# Fitting a nanobody to the mixed surface of MoaD

The site on MoaD, a molybdenum cofactor biosynthesis protein from Bacteroidota, posed a problem of mixed chemistry. Exposed aromatic rings, aliphatic side chains and prolines lay among acidic and basic groups, so a binder had to cover nonpolar surface without stranding charges away from water.

Target sequence: MKIEVFAILKDYFKKEFEIADQLDTIADLKQHLIAINPSSVEVLSRCRFAVEDDFVVDSYKITRNDNIMIIPPSSGG

Starting nanobody (VHH): EVQLVESGGGLVQPGGSLRLSCAASGFTFSDYYMGWFRQAPGQEREFVALIYPDGGTFDYSDSAKGRFTISRDNAKNTVYLQMNSLKPEDTGVYFCAALIFRPGDDPADDEMYWGQGTQVTVSS

Predicted starting complex, target first:
Amino acid sequence: MKIEVFAILKDYFKKEFEIADQLDTIADLKQHLIAINPSSVEVLSRCRFAVEDDFVVDSYKITRNDNIMIIPPSSGG
Amino acid sequence: EVQLVESGGGLVQPGGSLRLSCAASGFTFSDYYMGWFRQAPGQEREFVALIYPDGGTFDYSDSAKGRFTISRDNAKNTVYLQMNSLKPEDTGVYFCAALIFRPGDDPADDEMYWGQGTQVTVSS
């Protein structure tokens, strides 16, 4: 799967990267990213995940070819 | 009814400039993230630029940094993409997008809208 992170998330991860691991859901992806950079736990908890043309929920089943955008909320929080 | 209407695309020589506009209606424009994405034939749609509701936070793809500028005019419900130093690899259909979500809300209620796109062709 391909990952693109936005705004403040670029302080924690590269703008674009790939994950070759077999991950089942968006919830599993969050845990994987937290394991890569534990400092990201709070910011990731507030982010939204989008696949294709839509936002997805934590139970969304990831496919191998998904392009996943991770978008943090506006900084007013 | 939400509408996003892109304009400003066209044919331009390498090194040239274009300014894209996206006129939005049917929602409270100032609450939305606005963005530009592009898709070349046979390629996946890729991120170009995003501007946050406050107008002071923006993000660019690596290919757009230093050449493209996103801006918004909340009084006109319009987002812009100024494209300078255009290259043949910038050729594609450019889509306007509008996104909204709130951290405390159910993610299933988040909204994402897309325009129909405007063609940009960079060729000698």
């Amino acid at each position: 799967m391909k990952i693109e992170v936005f705004a403040i998330l670029k302080d924690y991860f590269k703008k674009e990267f790939e994950i070759a691991d077999q991950l089942d859901t968006i919830a599993d992806l969050k845990q994987h990213l937290i394991a890569i950079n534990p400092s990201s736990v709070e910011v990731l908890s507030r982010c939204r995940f989008a696949v294709e043309d839509d936002f997805v929920v934590d139970s969304y089943k990831i496919t191998r070819n998904d392009n996943i955008m991770i978008i943090p909320p506006s900084s007013g929080g | 009814e939400v509408q996003l209407v892109e304009s400003g695309g066209g044919l331009v020589q390498p090194g040239g400039s274009l300014r894209l506009s996206c006129a939005a209606s049917g929602f409270t424009f100032s609450d939305y993230y606005m963005g530009w994405f592009r898709q070349a034939p046979g390629q996946e749609r890729e991120f170009v630029a995003l501007i946050y509701p406050d107008g002071g936070t923006f993000d660019y793809s690596d290919s757009a940094k230093g050449r493209f500028t996103i801006s918004r005019d909340n009084a006109k419900n319009t987002v812009y993409l100024q494209m300078n130093s255009l290259k043949p690899e910038d050729t594609g259909v450019y889509f306007c997008a509008a996104l909204i979500f709130r951290p405390g809300d159910d993610p299933a209620d988040d909204e994402m809208y897309w325009g129909q796109g405007t063609q940009v062709t960079v060729s000698s």

All structures and effects on binding came from computational prediction, with no laboratory measurement behind them. In each round, a script made one change to the incumbent, the best design up to that point. Residues are numbered sequentially along each chain, not by an antibody scheme.

## Round 1: L50Y

The binder's L50, in CDR2, rested against target F6. The call for L50Y was that predicted binding went sharply down, and leucine stayed. The variant had no reliable pose, so its contacts could not be read. Tyrosine was plausibly too bulky for the space beside F6.

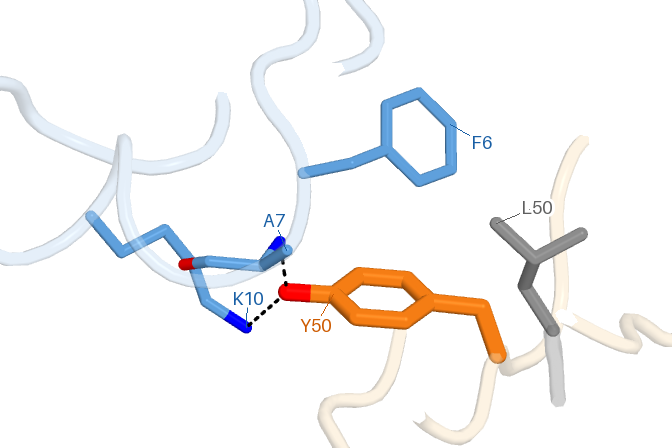
L50Y near target F6, A7 and K10, with the old side chain gray, the new one orange and target residues blue. Here and below, any dashes link polar atoms that lie close in one sampled model; the discussion ignores those that don't recur across predictions.

## Round 2: L99N

In CDR3, the binder's L99 lay against target F55. With asparagine swapped in, the design ended up a far weaker predicted binder and was dropped. No dependable pose emerged. An amide is costly to remove from water and probably made a poor substitute for leucine against the ring.

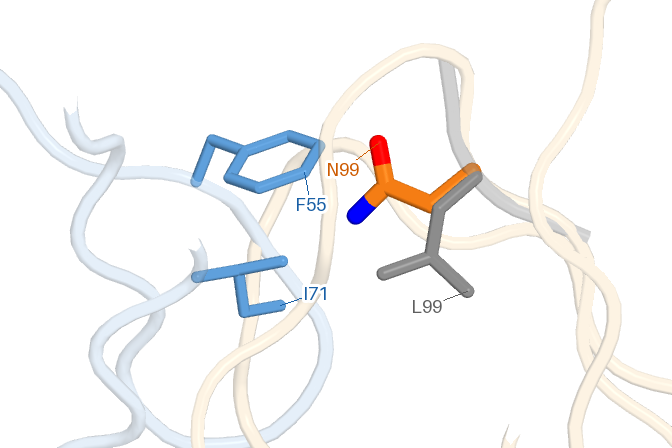
L99N laid onto the incumbent's pose, with target F55 and I71.

## Round 3: D110S

D110, in the binder's CDR3, touched target R48 and F55 and formed a salt bridge with the arginine. Modelled binding after D110S remained comparable, so the incumbent stood.

Serine kept both neighbors and hydrogen-bonded to R48, perhaps replacing part of what the salt bridge had supplied. Elsewhere, binder Y33 and L99 gained contact with target I71, while binder Y33 and Y52 lost hydrogen bonds to the target backbone.

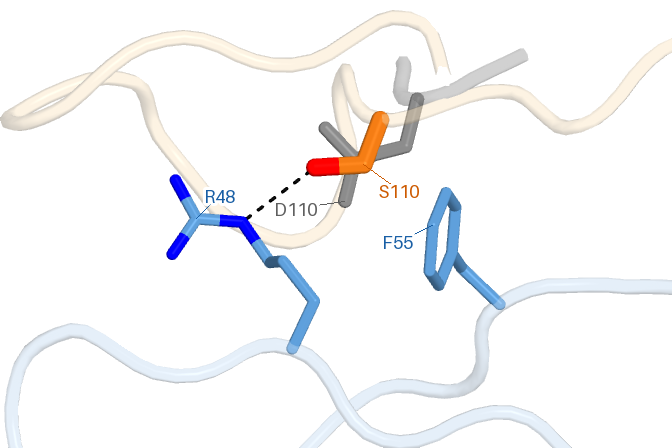
D110S beside target R48 and F55.

## Round 4: D59Y

The binder's D59, in CDR2, formed salt bridges with target K10 and K15, hydrogen-bonded to the backbone of A7 and touched F6. For D59Y, the computed call was a steep fall in binding, and aspartate was retained. The variant could not be placed with confidence. Losing the charge that paired with both lysines was a likely cause, possibly compounded by the ring's bulk.

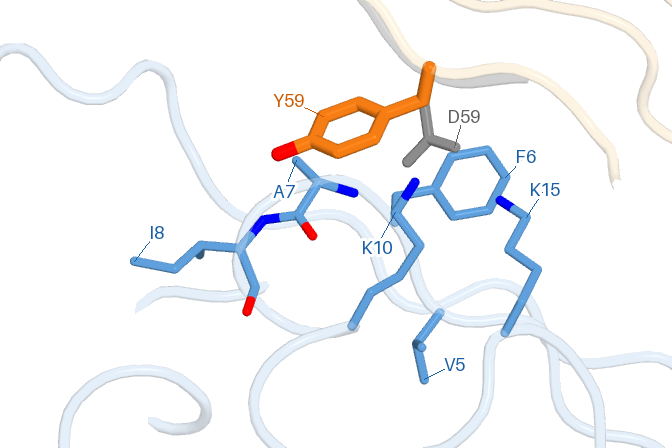
D59Y laid onto the incumbent's pose, near target F6, A7, K10 and K15.

## Round 5: I100F

I100, in the binder's CDR3, only grazed target F55. Swapping in phenylalanine gave a stronger predicted binder, which became the incumbent. The new ring was just as marginal to F55, so the contacts did not explain the gain.

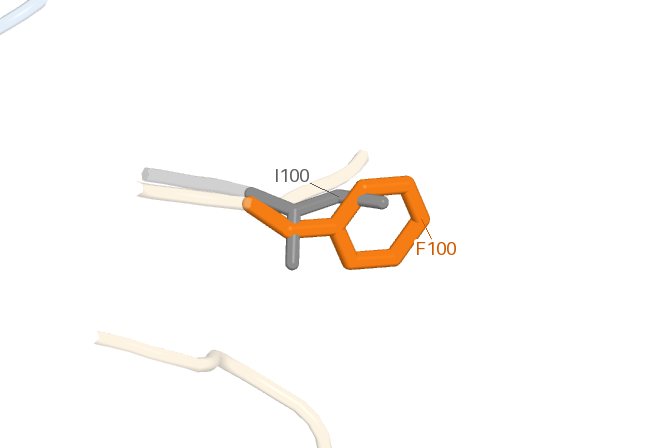
I100F, with no target residue close enough to be drawn.

## Round 6: Y33M

In the new incumbent, Y33 of CDR1 leaned on target I71 and hydrogen-bonded to the backbone of target S74. Predicted binding improved after Y33M, and the change was carried forward.

Methionine held the I71 contact without the hydrogen bond. Binder Y52 gained packing on target P72 and P73, binder F47 reached target K15, and binder D62 no longer sat near the like charge of target E16. A flexible side chain may have let the surrounding interface settle.

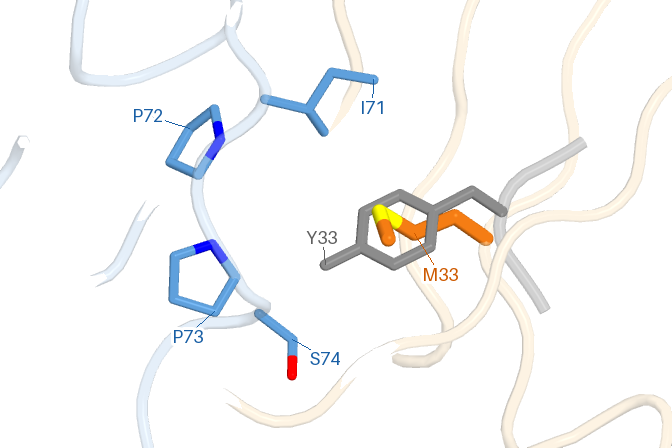
Y33M beside target I71, P72, P73 and S74.

## Round 7: F101W

The binder's F101, in CDR3, nestled among target R48, F55, I71, P72 and P73. The call on F101W put expected binding far lower, and phenylalanine stayed.

Tryptophan kept all those neighbors and added a hydrogen bond to the backbone of target R46, while binder Y52 lost its packing on target P72. These shifts hardly accounted for so large a loss, though the bigger ring may have strained a snug fit.

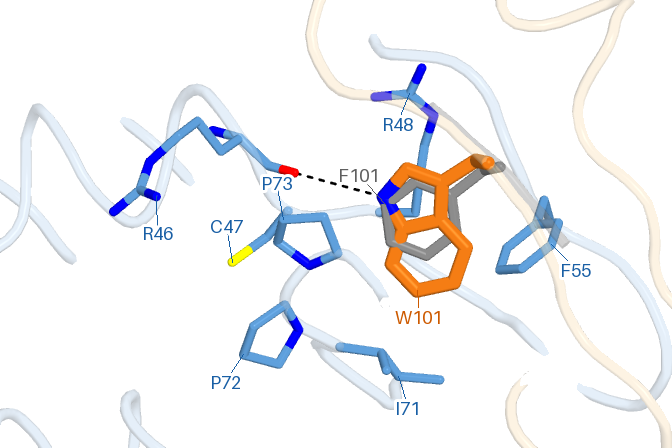
F101W among target R46, R48, F55, I71, P72 and P73.

## Round 8: D105F

D105, in the binder's CDR3, hydrogen-bonded to target R48 through its own backbone. With phenylalanine in its place, the design was predicted to bind much like the incumbent, which was kept. The bond persisted and the ring found no partner, suggesting that this side chain mattered little to the interface.

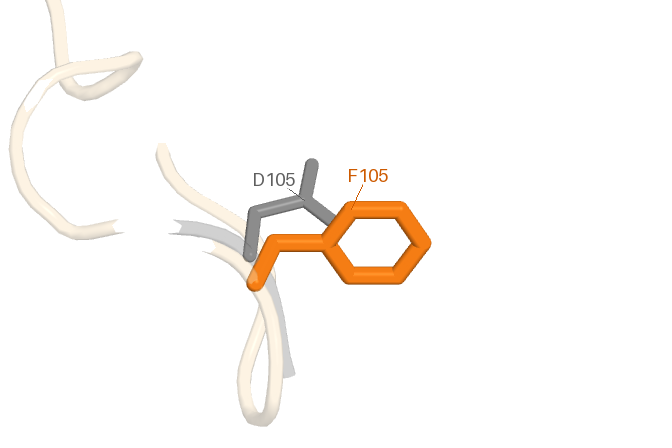
D105F, with no target residue near enough to be shown.

## Round 9: R102K

The binder's R102, also in CDR3, likewise used its backbone to bond with target R48. Computed binding after R102K stayed about level, and the change was not adopted. Lysine preserved the charge and the backbone bond, and its added contact with the target's terminal G77 apparently contributed little.

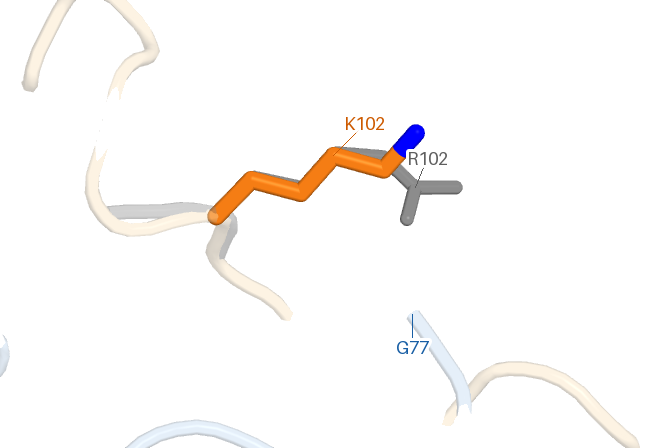
R102K near target G77.

## Round 10: D110W

The incumbent's D110 still lay against target F55 and R48, in a salt bridge with the latter. The call for D110W was that predicted binding went down, so aspartate remained.

Tryptophan touched both residues and reached target V57, as did binder P107. However, the salt bridge disappeared, along with binder D105's backbone bond to R48 and binder P103's contact with target R46. Since serine had been tolerated, the likely cost was bulk and lost polar bonding around R48, more than charge alone.

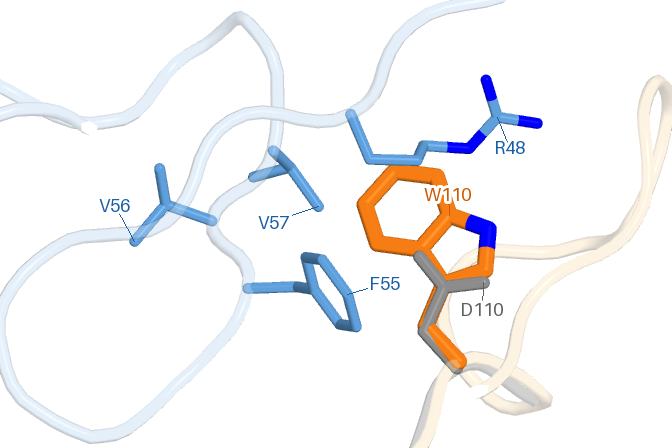
D110W beside target R48, F55, V56 and V57.

## Round 11: M112I

M112, late in the binder's CDR3, stretched along the target loop of D53, D54 and F55. Swapping in isoleucine left a weaker predicted binder, which was set aside.

Isoleucine kept D54 and F55 but missed D53, probably because its branched chain had less reach. Binder F47 also lost target K15, and binder D62 again approached the like-charged target E16.

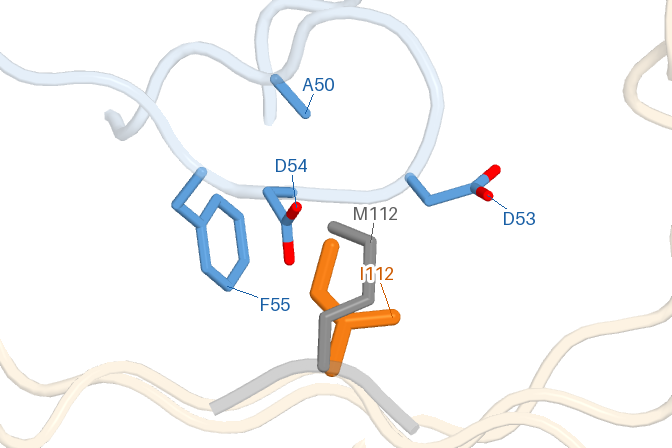
M112I with target A50, D53, D54 and F55.

## Round 12: D59N

In CDR2, binder D59 still paired with target K10 and K15, touched F6 and bonded to the backbone of A7. Modelled binding deteriorated severely after D59N, and the incumbent stood. No trustworthy pose was obtained. Asparagine is nearly the same size as aspartate but neutral, so lost charge became the simplest explanation for both this result and D59Y.

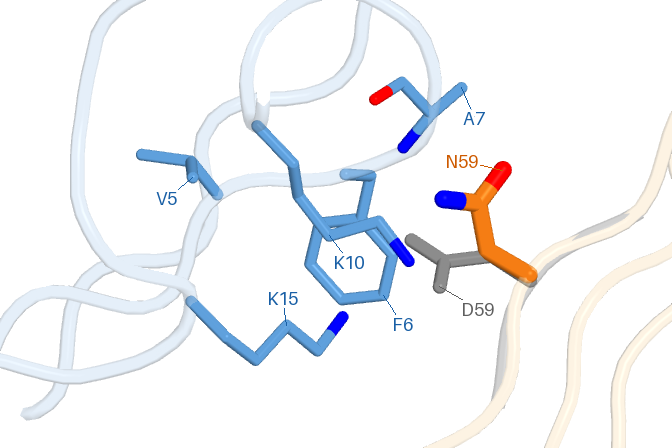
D59N laid onto the incumbent's pose, near target F6, A7, K10 and K15.

## Round 13: Y52V

The binder's Y52, in CDR2, covered target A7, P72, P73 and S74 and hydrogen-bonded to the backbone of P72. For Y52V, the call was that computed binding went up, making this variant the incumbent.

Valine touched only S74, but binder F58 gained contact with target A7 and I71, and binder R45 bonded to the backbone of target E52. In exchange, binder M33 lost target I71, and binder F47 lost target E4 and K15. The smaller residue may have made room for the ring of F58.

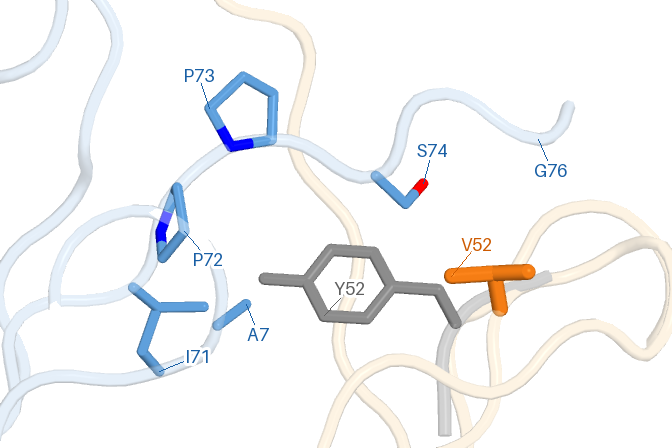
Y52V near target A7, I71, P72, P73 and S74.

## Round 14: L99N

L99N was tried on the updated incumbent, where the CDR3 leucine still met target F55. With asparagine swapped in, the design again ended up a far weaker predicted binder, and leucine stayed. The pose was once more uncertain. The same result in two backgrounds suggested a lasting need for nonpolar contact here.

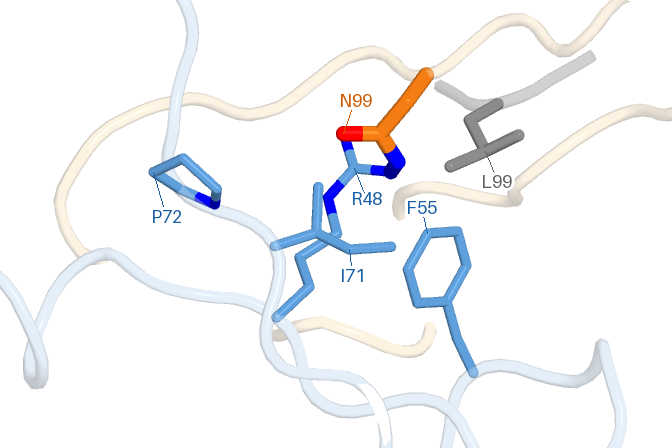
L99N with target R48, F55, I71 and P72.

## Round 15: P53L

P53, in the binder's CDR2, made only glancing contact with target S74. Predicted binding deteriorated greatly after P53L, so proline was kept.

Leucine also merely brushed S74, while binder D59 shifted its packing from target A7 to F6. The contacts left the size of the loss unexplained. Proline restricts the backbone and may have held CDR2 in shape.

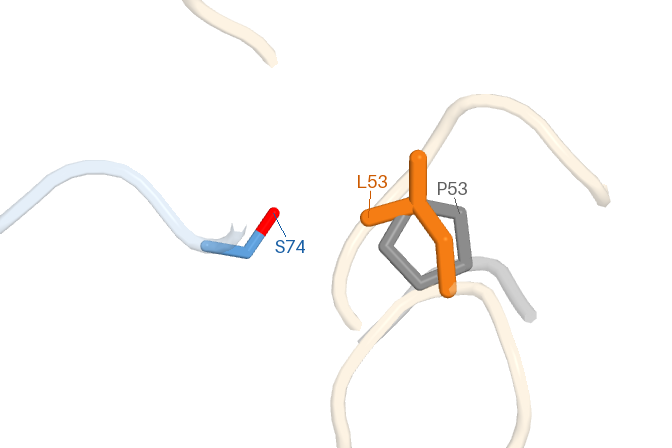
P53L near target S74.

## Round 16: F58Y

The binder's F58, in CDR2, now sat against target A7, I71, P72 and S74. The call for F58Y was flat predicted binding, and the incumbent remained. Tyrosine kept those contacts, reached target F6 and hydrogen-bonded to the backbone of P72. That bond may only have repaid the cost of taking the hydroxyl out of water.

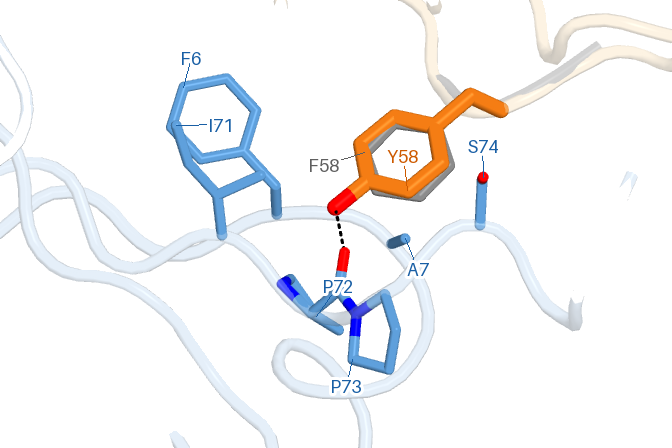
F58Y among target F6, A7 and I71 through S74.

## Round 17: E111A

E111, in the binder's CDR3, scarcely reached target F55. Swapping in alanine produced a much weaker predicted binder, which was not kept.

Alanine was similarly peripheral, but binder F58 lost target I71 and P72, while binder M33 gained target S74. Direct contacts offered no explanation, although the glutamate may have supported the arrangement of the binder's loops.

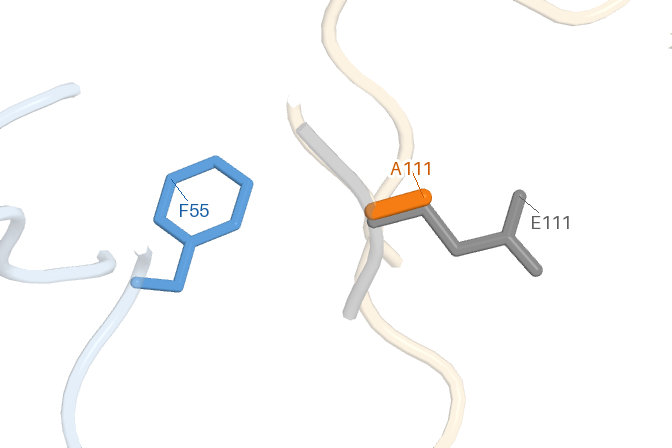
E111A near target F55.

## The final design: Y33M, Y52V and I100F

The best design in the series was the incumbent from round 13, carrying Y33M, Y52V and I100F. Its predicted binding ranked far above that of the start, and its interface was modelled with confidence.

Final sequence: EVQLVESGGGLVQPGGSLRLSCAASGFTFSDYMMGWFRQAPGQEREFVALIVPDGGTFDYSDSAKGRFTISRDNAKNTVYLQMNSLKPEDTGVYFCAALFFRPGDDPADDEMYWGQGTQVTVSS

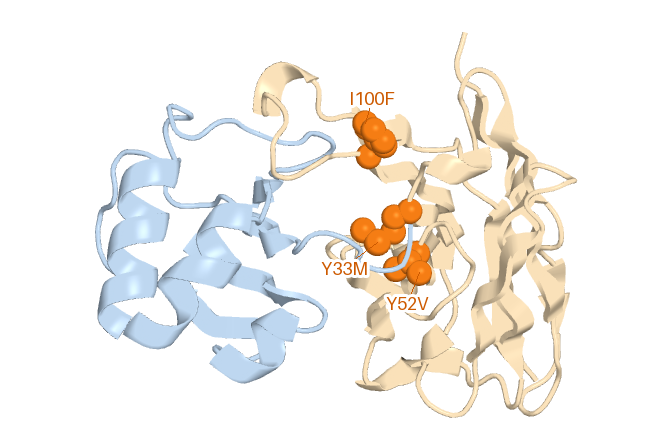
The whole final complex, with the target pale blue, the binder pale orange and the side chains changed by Y33M, Y52V and I100F as orange spheres.

## What the predictions favored

The predictions favored closely fitted nonpolar side chains over the target's aromatic rings: binder L50 on target F6, binder L99 on target F55, and binder F101 between F55 and the target's I71 to P73 stretch. The long chain of binder M112 suited the target's D53 to F55 loop. Elsewhere on the binder, methionine was preferred to tyrosine at 33, valine to tyrosine at 52 and phenylalanine to isoleucine at 100, while either phenylalanine or tyrosine served at 58.

Among polar contacts, the clearest preference was for a negative charge at binder 59, facing target K10 and K15. Target R48 was best met by backbone bonds from binder 102 and 105 and a small polar side chain at 110. The framework added contacts that no round tested, including binder E44 with target K2, binder R45 and W114 with target D53, and binder F37 and F47 with target M69 and F6, respectively.

The binder changes to avoid, by these predictions, were larger aromatics at 50, 101 or 110, a polar amide at 99, a neutral residue at 59 and a shorter, branched chain at 112. The predictions also favored keeping binder P53 and E111, however little of the target they touched.